# Interface mutations in a minibinder against ribonuclease P protein

The target was the ribonuclease P protein component from Acidobacteriota.

Target sequence: MYADLRLRKHADFQSVYGRSRKQHARQMAYFFAPREDEGTGPRVGLTVGKVMGKAHDRNRIKRRLRAAIRANAALLTSPVDVILHPRRSVLEVEFEKLKADVADVFRAVQRSASRARS

Starting binder sequence: NPDANDPGYRIAMRGLDKYVARVHALRRAKANGVPMSDEELKEKKDILFRIQAPYLFSDEDEEQ

Co-folded model of the target and the binder:
């Protein structure tokens, strides 16, 4: 189920950036905008570019963040695309703290997506 | 400043900020009547992304 929730296409990332503004959280910056296709569920993407460090560090950031995203998947129910830009602090932050910080992001996104319907 | 020890993150965010600002400017221009097809807008956004934010994705993140 969560594997179908990934935002994968770079064109979709570019669309989110052009329709939103950067938001700030403790371990990451994030962007979000309504899904533009007929899908009904949320999609979450992340990116950790080469300027962030060596490949093993980038892969560790991705693995830890993806685990935290999976742990919080139930908090997003609207058809919204979300992009997470993790800081290097994700390498070392305690995992329960990372989970809580992702939860805070998803709650903020879900509150915003719900208000946009009115 | 927690970002002082994360120079790669700062580089990526700076490029992304420029990309976002320029994409918003293109979309506003089209909305205000500048002739630009959807394909032309897409091409301009793709060029801007390569210039301003070439390092946001790694090879394993790339997908068309």
């Amino acid at each position: 189920m969560y594997a179908d929730l990934r935002l994968r296409k770079h064109a979709d990332f570019q669309s989110v950036y052009g329709r939103s503004r950067k938001q700030h959280a403790r371990q990451m910056a994030y962007f979000f905008a309504p899904r533009e296709d007929e899908g009904t569920g949320p999609r979450v993407g992340l990116t950790v570019g080469k300027v962030m460090g060596k490949a093993h560090d980038r892969n560790r950031i991705k693995r830890r963040l993806r685990a935290a995203i999976r742990a919080n998947a139930a908090l997003l129910t609207s058809p919204v695309d979300v992009i997470l830009h993790p800081r290097r602090s994700v390498l070392e932050v305690e995992f329960e703290k990372l989970k809580a910080d992702v939860a805070d992001v998803f709650r903020a996104v879900q509150r915003s997506a719900s208000r946009a319907r009115s | 400043n927690p970002d002082a020890n994360d120079p790669g993150y700062r580089i990526a965010m700076r490029g992304l900020d420029k990309y976002v600002a320029r994409v918003h400017a293109l979309r506003r221009a089209k909305a205000n009547g500048v002739p630009m097809s959807d394909e032309e807008l897409k091409e301009k956004k793709d060029i801007l992304f390569r210039i301003q934010a070439p390092y946001l994705f790694s090879d394993e993140d790339e997908e068309q």

All structures and binding outcomes described here were computed predictions rather than measurements.

## The binder's helix ends and flanking loops

The first mutant combined Y9N and E60Q. Binder Tyr9, in helix 1, had hydrogen-bonded to the backbone of target Ala29 and rested against Met52, Pro86 and Arg87. Binder Glu60, in the C-terminal loop, had formed a salt bridge with target Lys62. The modelled complex seemed far more loosely bound, and the starting design remained the incumbent. No reliable pose emerged, and the effects of the two mutations could not be separated.

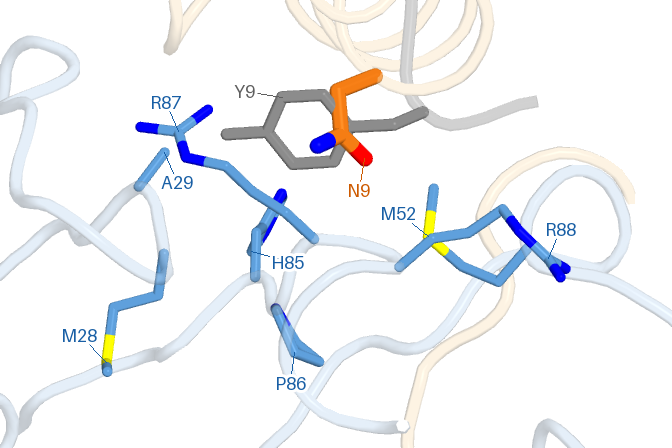
Y9N near target Ala29, Met52, Pro86 and Arg87, with the old side chain gray, the new one orange and target residues blue. In every panel, a dashed line is a polar contact in that particular model; only those that persist from model to model count as bonds in the text.

D3Y and Y9V replaced binder Asp3, an N-terminal loop residue paired with target Arg87, and the same tyrosine. The prediction was sharply reduced binding, and neither was kept. The binder could not be placed with confidence. Loss of the Tyr9 ring was a plausible cause shared with the previous mutant.

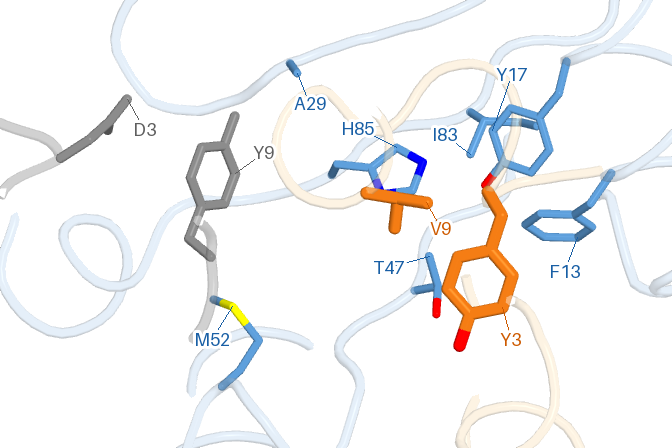
Y9V and D3Y laid onto the earlier design's pose, with target residues including Ala29, Met52 and His85.

L56F changed a helix 2 leucine whose backbone had hydrogen-bonded to target Thr47 and Gly49. In silico, affinity rose greatly, and the mutant became the incumbent. Phe56 lay against target Tyr17 and His85, suggesting that a ring suited this aromatic patch. The backbone of binder Ser58 now bonded to target Thr47, and binder Arg27 to the backbone of target Gly18, although some contacts elsewhere lapsed.

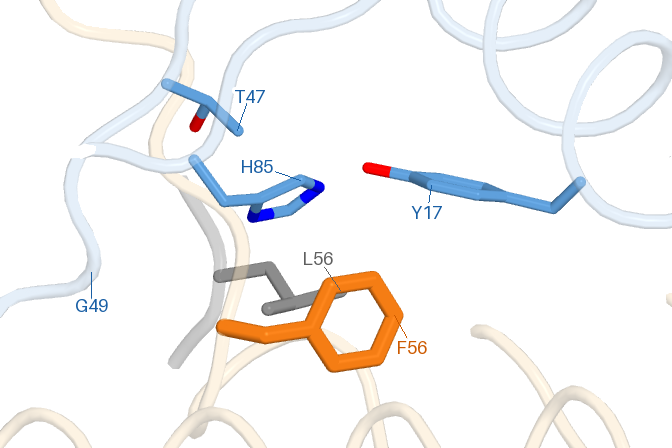
L56F with target Tyr17, Thr47, Gly49 and His85.

Y9G, made alone, removed the binder side chain that had touched target Ala29, Met52, Pro86 and Arg87. The predicted complex seemed much looser, so Tyr9 stayed. No dependable pose was found. Lost packing probably contributed, and glycine may also have destabilized the helix.

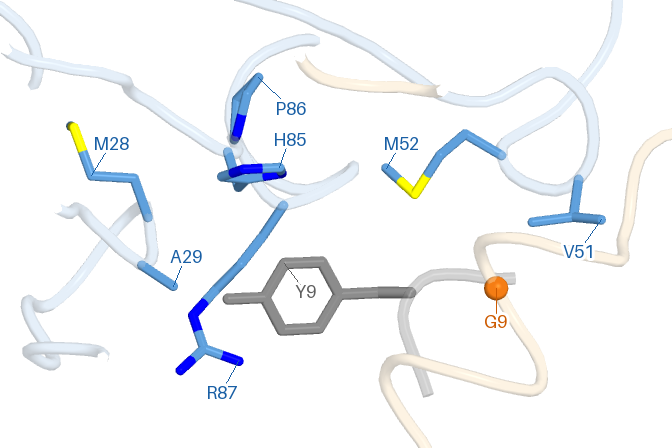
Y9G laid onto the earlier design's pose, near target Ala29, Met52, Pro86 and Arg87.

## Around binder helix 2 and the C-terminal loop

S58Y enlarged the loop serine whose backbone bonded to target Thr47. The computed verdict was a large loss of binding, and the incumbent stood. The mutant's placement was too uncertain to assign contacts, but a bulky ring may not have fitted where the loop approached the target.

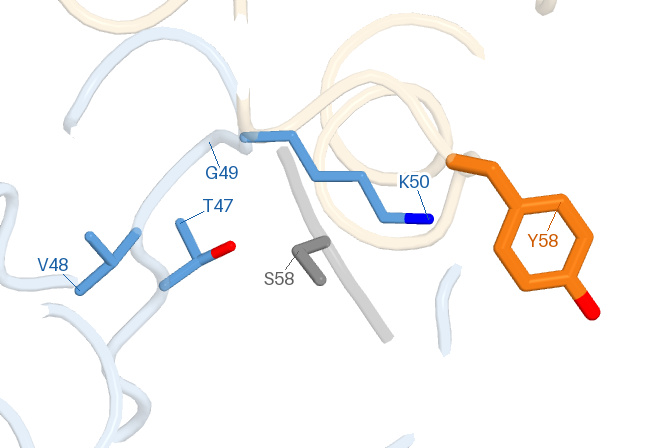
S58Y laid onto the earlier design's pose, beside target Thr47, Val48, Gly49 and Lys50.

Q52Y altered a helix 2 glutamine with no persistent target contact. Modelled affinity increased, and the mutation was carried forward. Tyr52 made no lasting contact either, so direct interactions did not explain the gain. The effect may have been indirect: binder Phe49 exchanged target Tyr17 for His10, while binder His24 and Ser58 gained hydrogen bonds to the target backbone at Tyr17 and Val48, respectively.

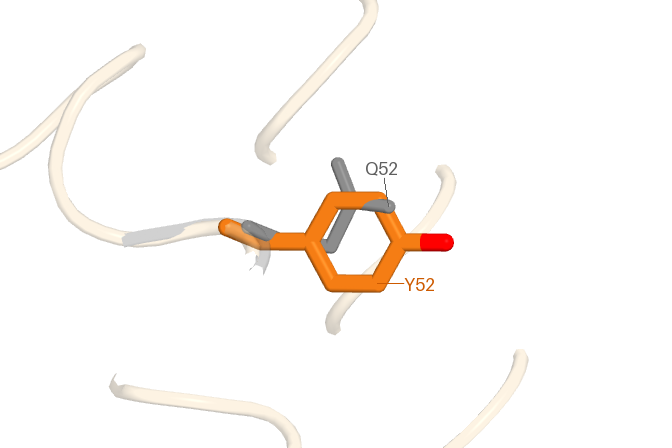
Q52Y, with no target residue near enough to be drawn.

D46Y and S58K came together. Binder Asp46, in helix 2, had hydrogen-bonded to target Gln14, and binder Ser58 to target Thr47 and Val48. The complex was predicted to be far less tightly bound, and both were discarded. Tyr46 only grazed Gln14, and Lys58 held no stable contact. The result fitted a need for a small residue at position 58, although D46Y could have contributed.

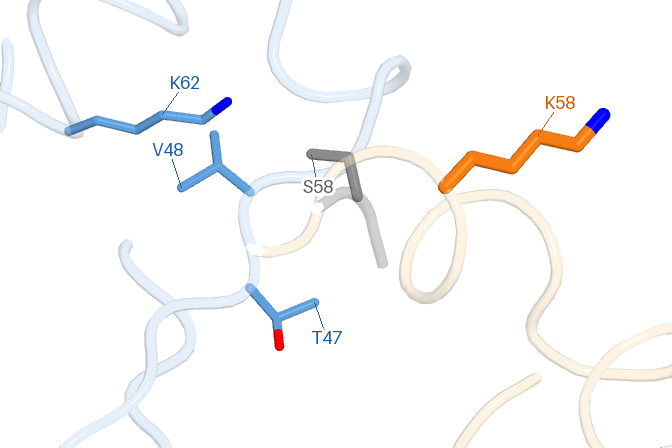
S58K with target Thr47, Val48 and Lys62.

R27Q and E62A changed a helix 1 arginine that touched target Gly18 and bonded to its backbone, and a loop glutamate then lacking a steady partner. The pair was predicted to enhance binding and entered the incumbent. Gln27 kept the hydrogen bond, and Ala62 settled against target His10 and Phe13. Binder Glu60 gained a salt bridge to target Arg58 while losing Arg6 and Leu46, and binder Asp61 engaged target Thr47. The loop may have seated better, but neither mutation was tested alone.

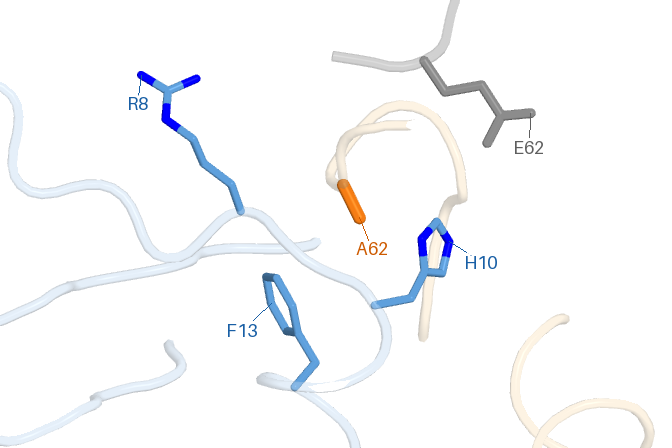
E62A near target Arg8, His10 and Phe13, with the old binder laid onto the new pose.

## The binder's aromatic and acidic contacts

Y9F and V20L removed the Tyr9 hydroxyl near target Ala29 and enlarged a helix 1 valine that touched target Phe31. In silico, affinity was essentially unaltered, and the incumbent was retained. Phe9 lost the hydrogen bond but still met target Met52, Pro86 and Arg87, while Leu20 added target Tyr17. The ring therefore seemed more important than the hydroxyl, unless Leu20 had offset a loss.

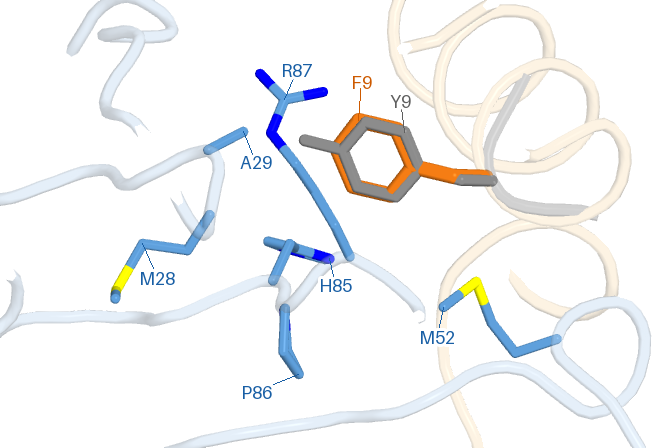
Y9F with target Ala29, Met52, Pro86 and Arg87.

Y9F was next paired with F57D, at a loop phenylalanine that had nestled against target His10, Phe13 and Thr47. The modelled complex seemed more loosely bound, and the pair was dropped. Phe9 packed as before, whereas Asp57 merely brushed target Val48, Gly49 and Lys50. Since Y9F had been tolerated alongside V20L, replacing the Phe57 ring with a charge was the likelier cause.

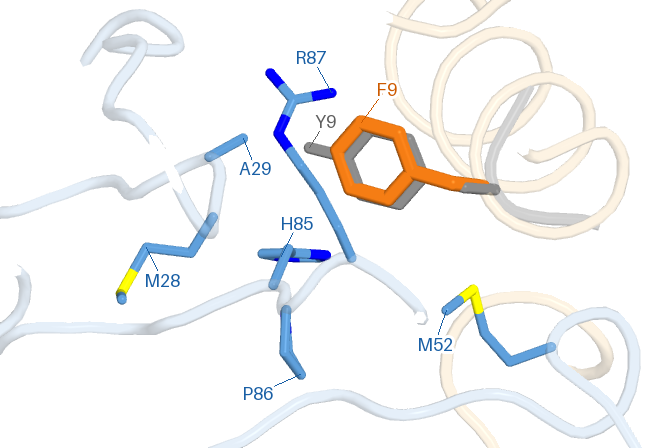
Y9F in the mutant also carrying F57D, near target Ala29, Met52, Pro86 and Arg87.

G8I and F57V changed a helix 1 glycine that scarcely reached target Val51 and Met52, along with the same phenylalanine. The prediction was reduced binding, leaving the incumbent in place. Ile8 met target Met52 and Arg88, but Val57 kept only target Thr47. A small hydrophobic residue apparently could not replace the ring against His10 and Phe13, though a cost from Ile8 was not excluded.

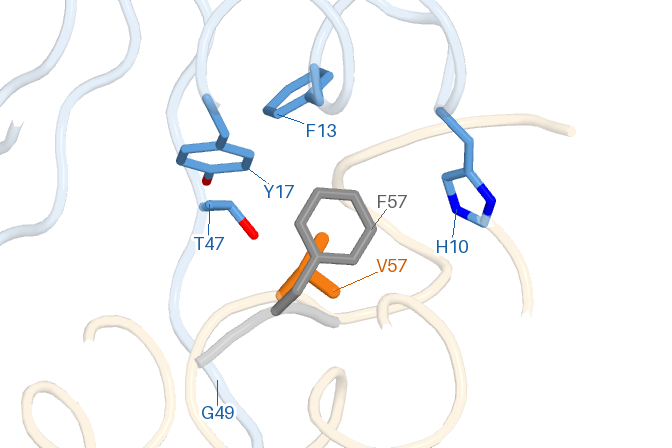
F57V with target His10, Phe13 and Thr47.

E60D shortened the loop glutamate that formed salt bridges with target Arg58 and Lys62. Computed affinity stayed about level, and Glu60 was kept. Asp60 had no consistent target partner, suggesting that these bridges added little net stability, as is common for solvent-exposed charge pairs.

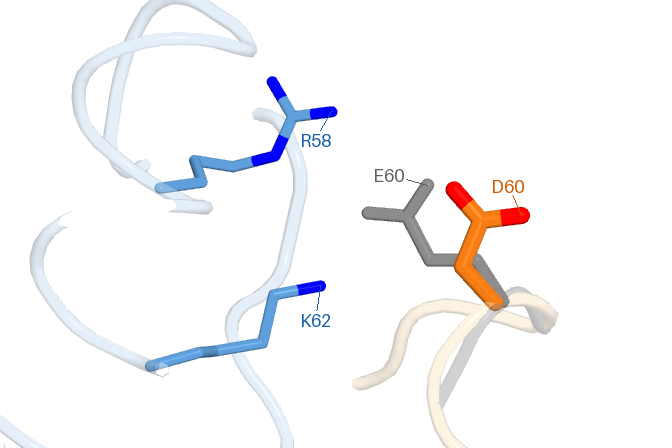
E60D with target Arg58 and Lys62.

F56D replaced the helix 2 ring lying against target Tyr17 and His85. The predicted complex seemed far looser, and Phe56 remained. Asp56 instead touched target Lys50 and paired with Arg58, while the binder loop lost hydrogen bonds to target Thr47 and His10. The new salt bridge apparently could not repay the lost aromatic packing and loop contacts.

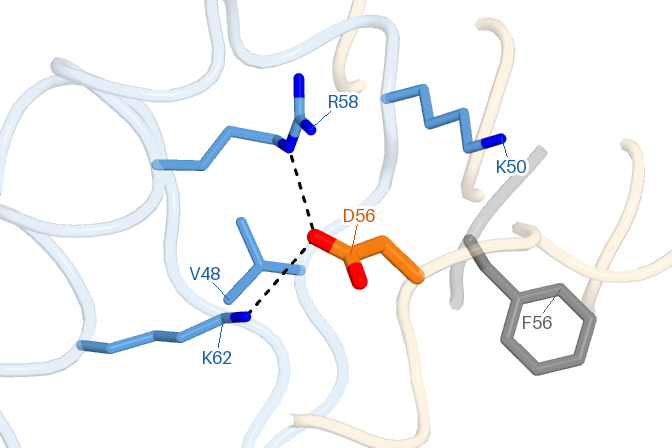
F56D near target Lys50 and Arg58, with the old binder laid onto the new pose.

## The target-facing side of binder helix 1

H24G removed a histidine that touched target Gly18 and hydrogen-bonded to the backbone of Tyr17 and Ser20. The computed verdict was no appreciable effect on binding, and the incumbent stood. Gly24 made no sustained contact, so the histidine's interactions appeared dispensable.

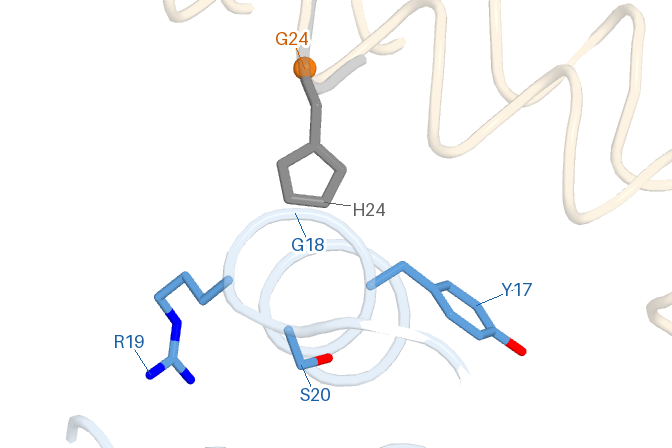
H24G with target Tyr17, Gly18 and Ser20.

H24Y put a larger ring in place of that histidine, against the same stretch of target backbone. In silico, affinity was about the same, and His24 was retained. Tyr24 kept the contacts with target Gly18 and Ser20 but not Tyr17. Together with the glycine result, this suggested a position tolerant of very different sizes.

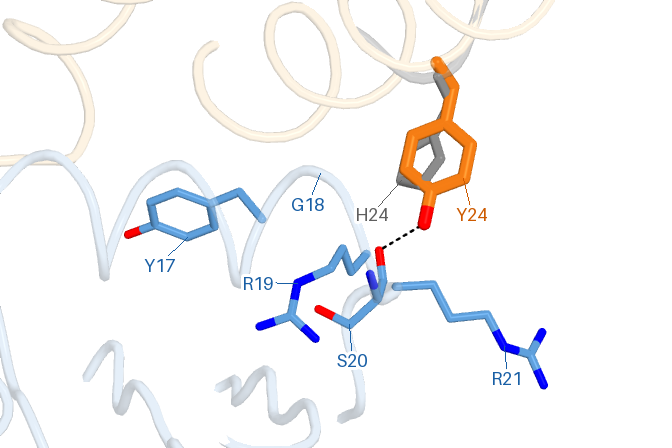
H24Y with target Tyr17, Gly18, Ser20 and Arg21.

L16K replaced a leucine seated against target Tyr17, Phe31 and His85. The modelled complex seemed much more weakly bound, and the mutation was rejected. Lys16 reached the same residues, but binder Ser58, Asp59 and Asp61 lost hydrogen bonds to the target. Burying a positive charge in a largely nonpolar site probably carried a penalty despite the preserved packing.

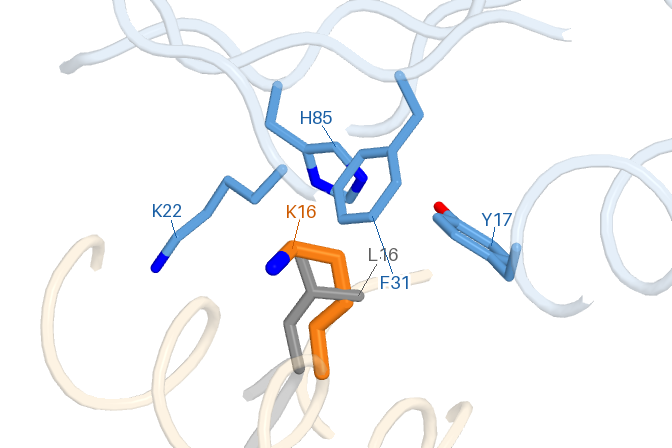
L16K with target Tyr17, Lys22, Phe31 and His85.

## The interface as a whole

The best design carried R27Q, Q52Y, L56F and E62A. It was predicted to bind far better than the starting design, with a confidently modelled interface.

Final binder sequence: NPDANDPGYRIAMRGLDKYVARVHALQRAKANGVPMSDEELKEKKDILFRIYAPYFFSDEDAEQ

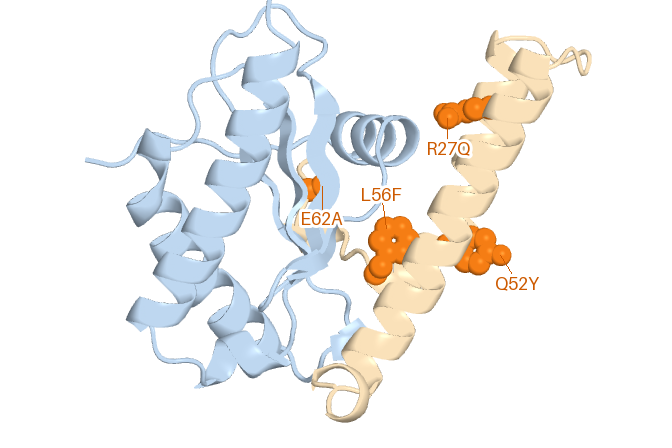
The final complex, with the target pale blue, the binder pale orange and side chains that differ from the start as orange spheres.

The predictions favored a binder anchored by aromatic and hydrophobic packing. That meant an aromatic ring at position 9 against target Met52, Pro86 and Arg87, leucine at 16 against target Tyr17, Phe31 and His85, and phenylalanine at 56 against target Tyr17 and His85. They also favored a small serine at 58 beside target Thr47 and, on evidence from paired mutations only, phenylalanine at 57 against target His10 and Phe13. Binder Tyr52 and the Gln27 and Ala62 pair added predicted affinity, while positions 24 and 60 tolerated the single mutations tried.

The predictions disfavored removing the anchoring rings, enlarging residue 58 and placing charges at the hydrophobic sites, even where a new salt bridge formed with this basic target.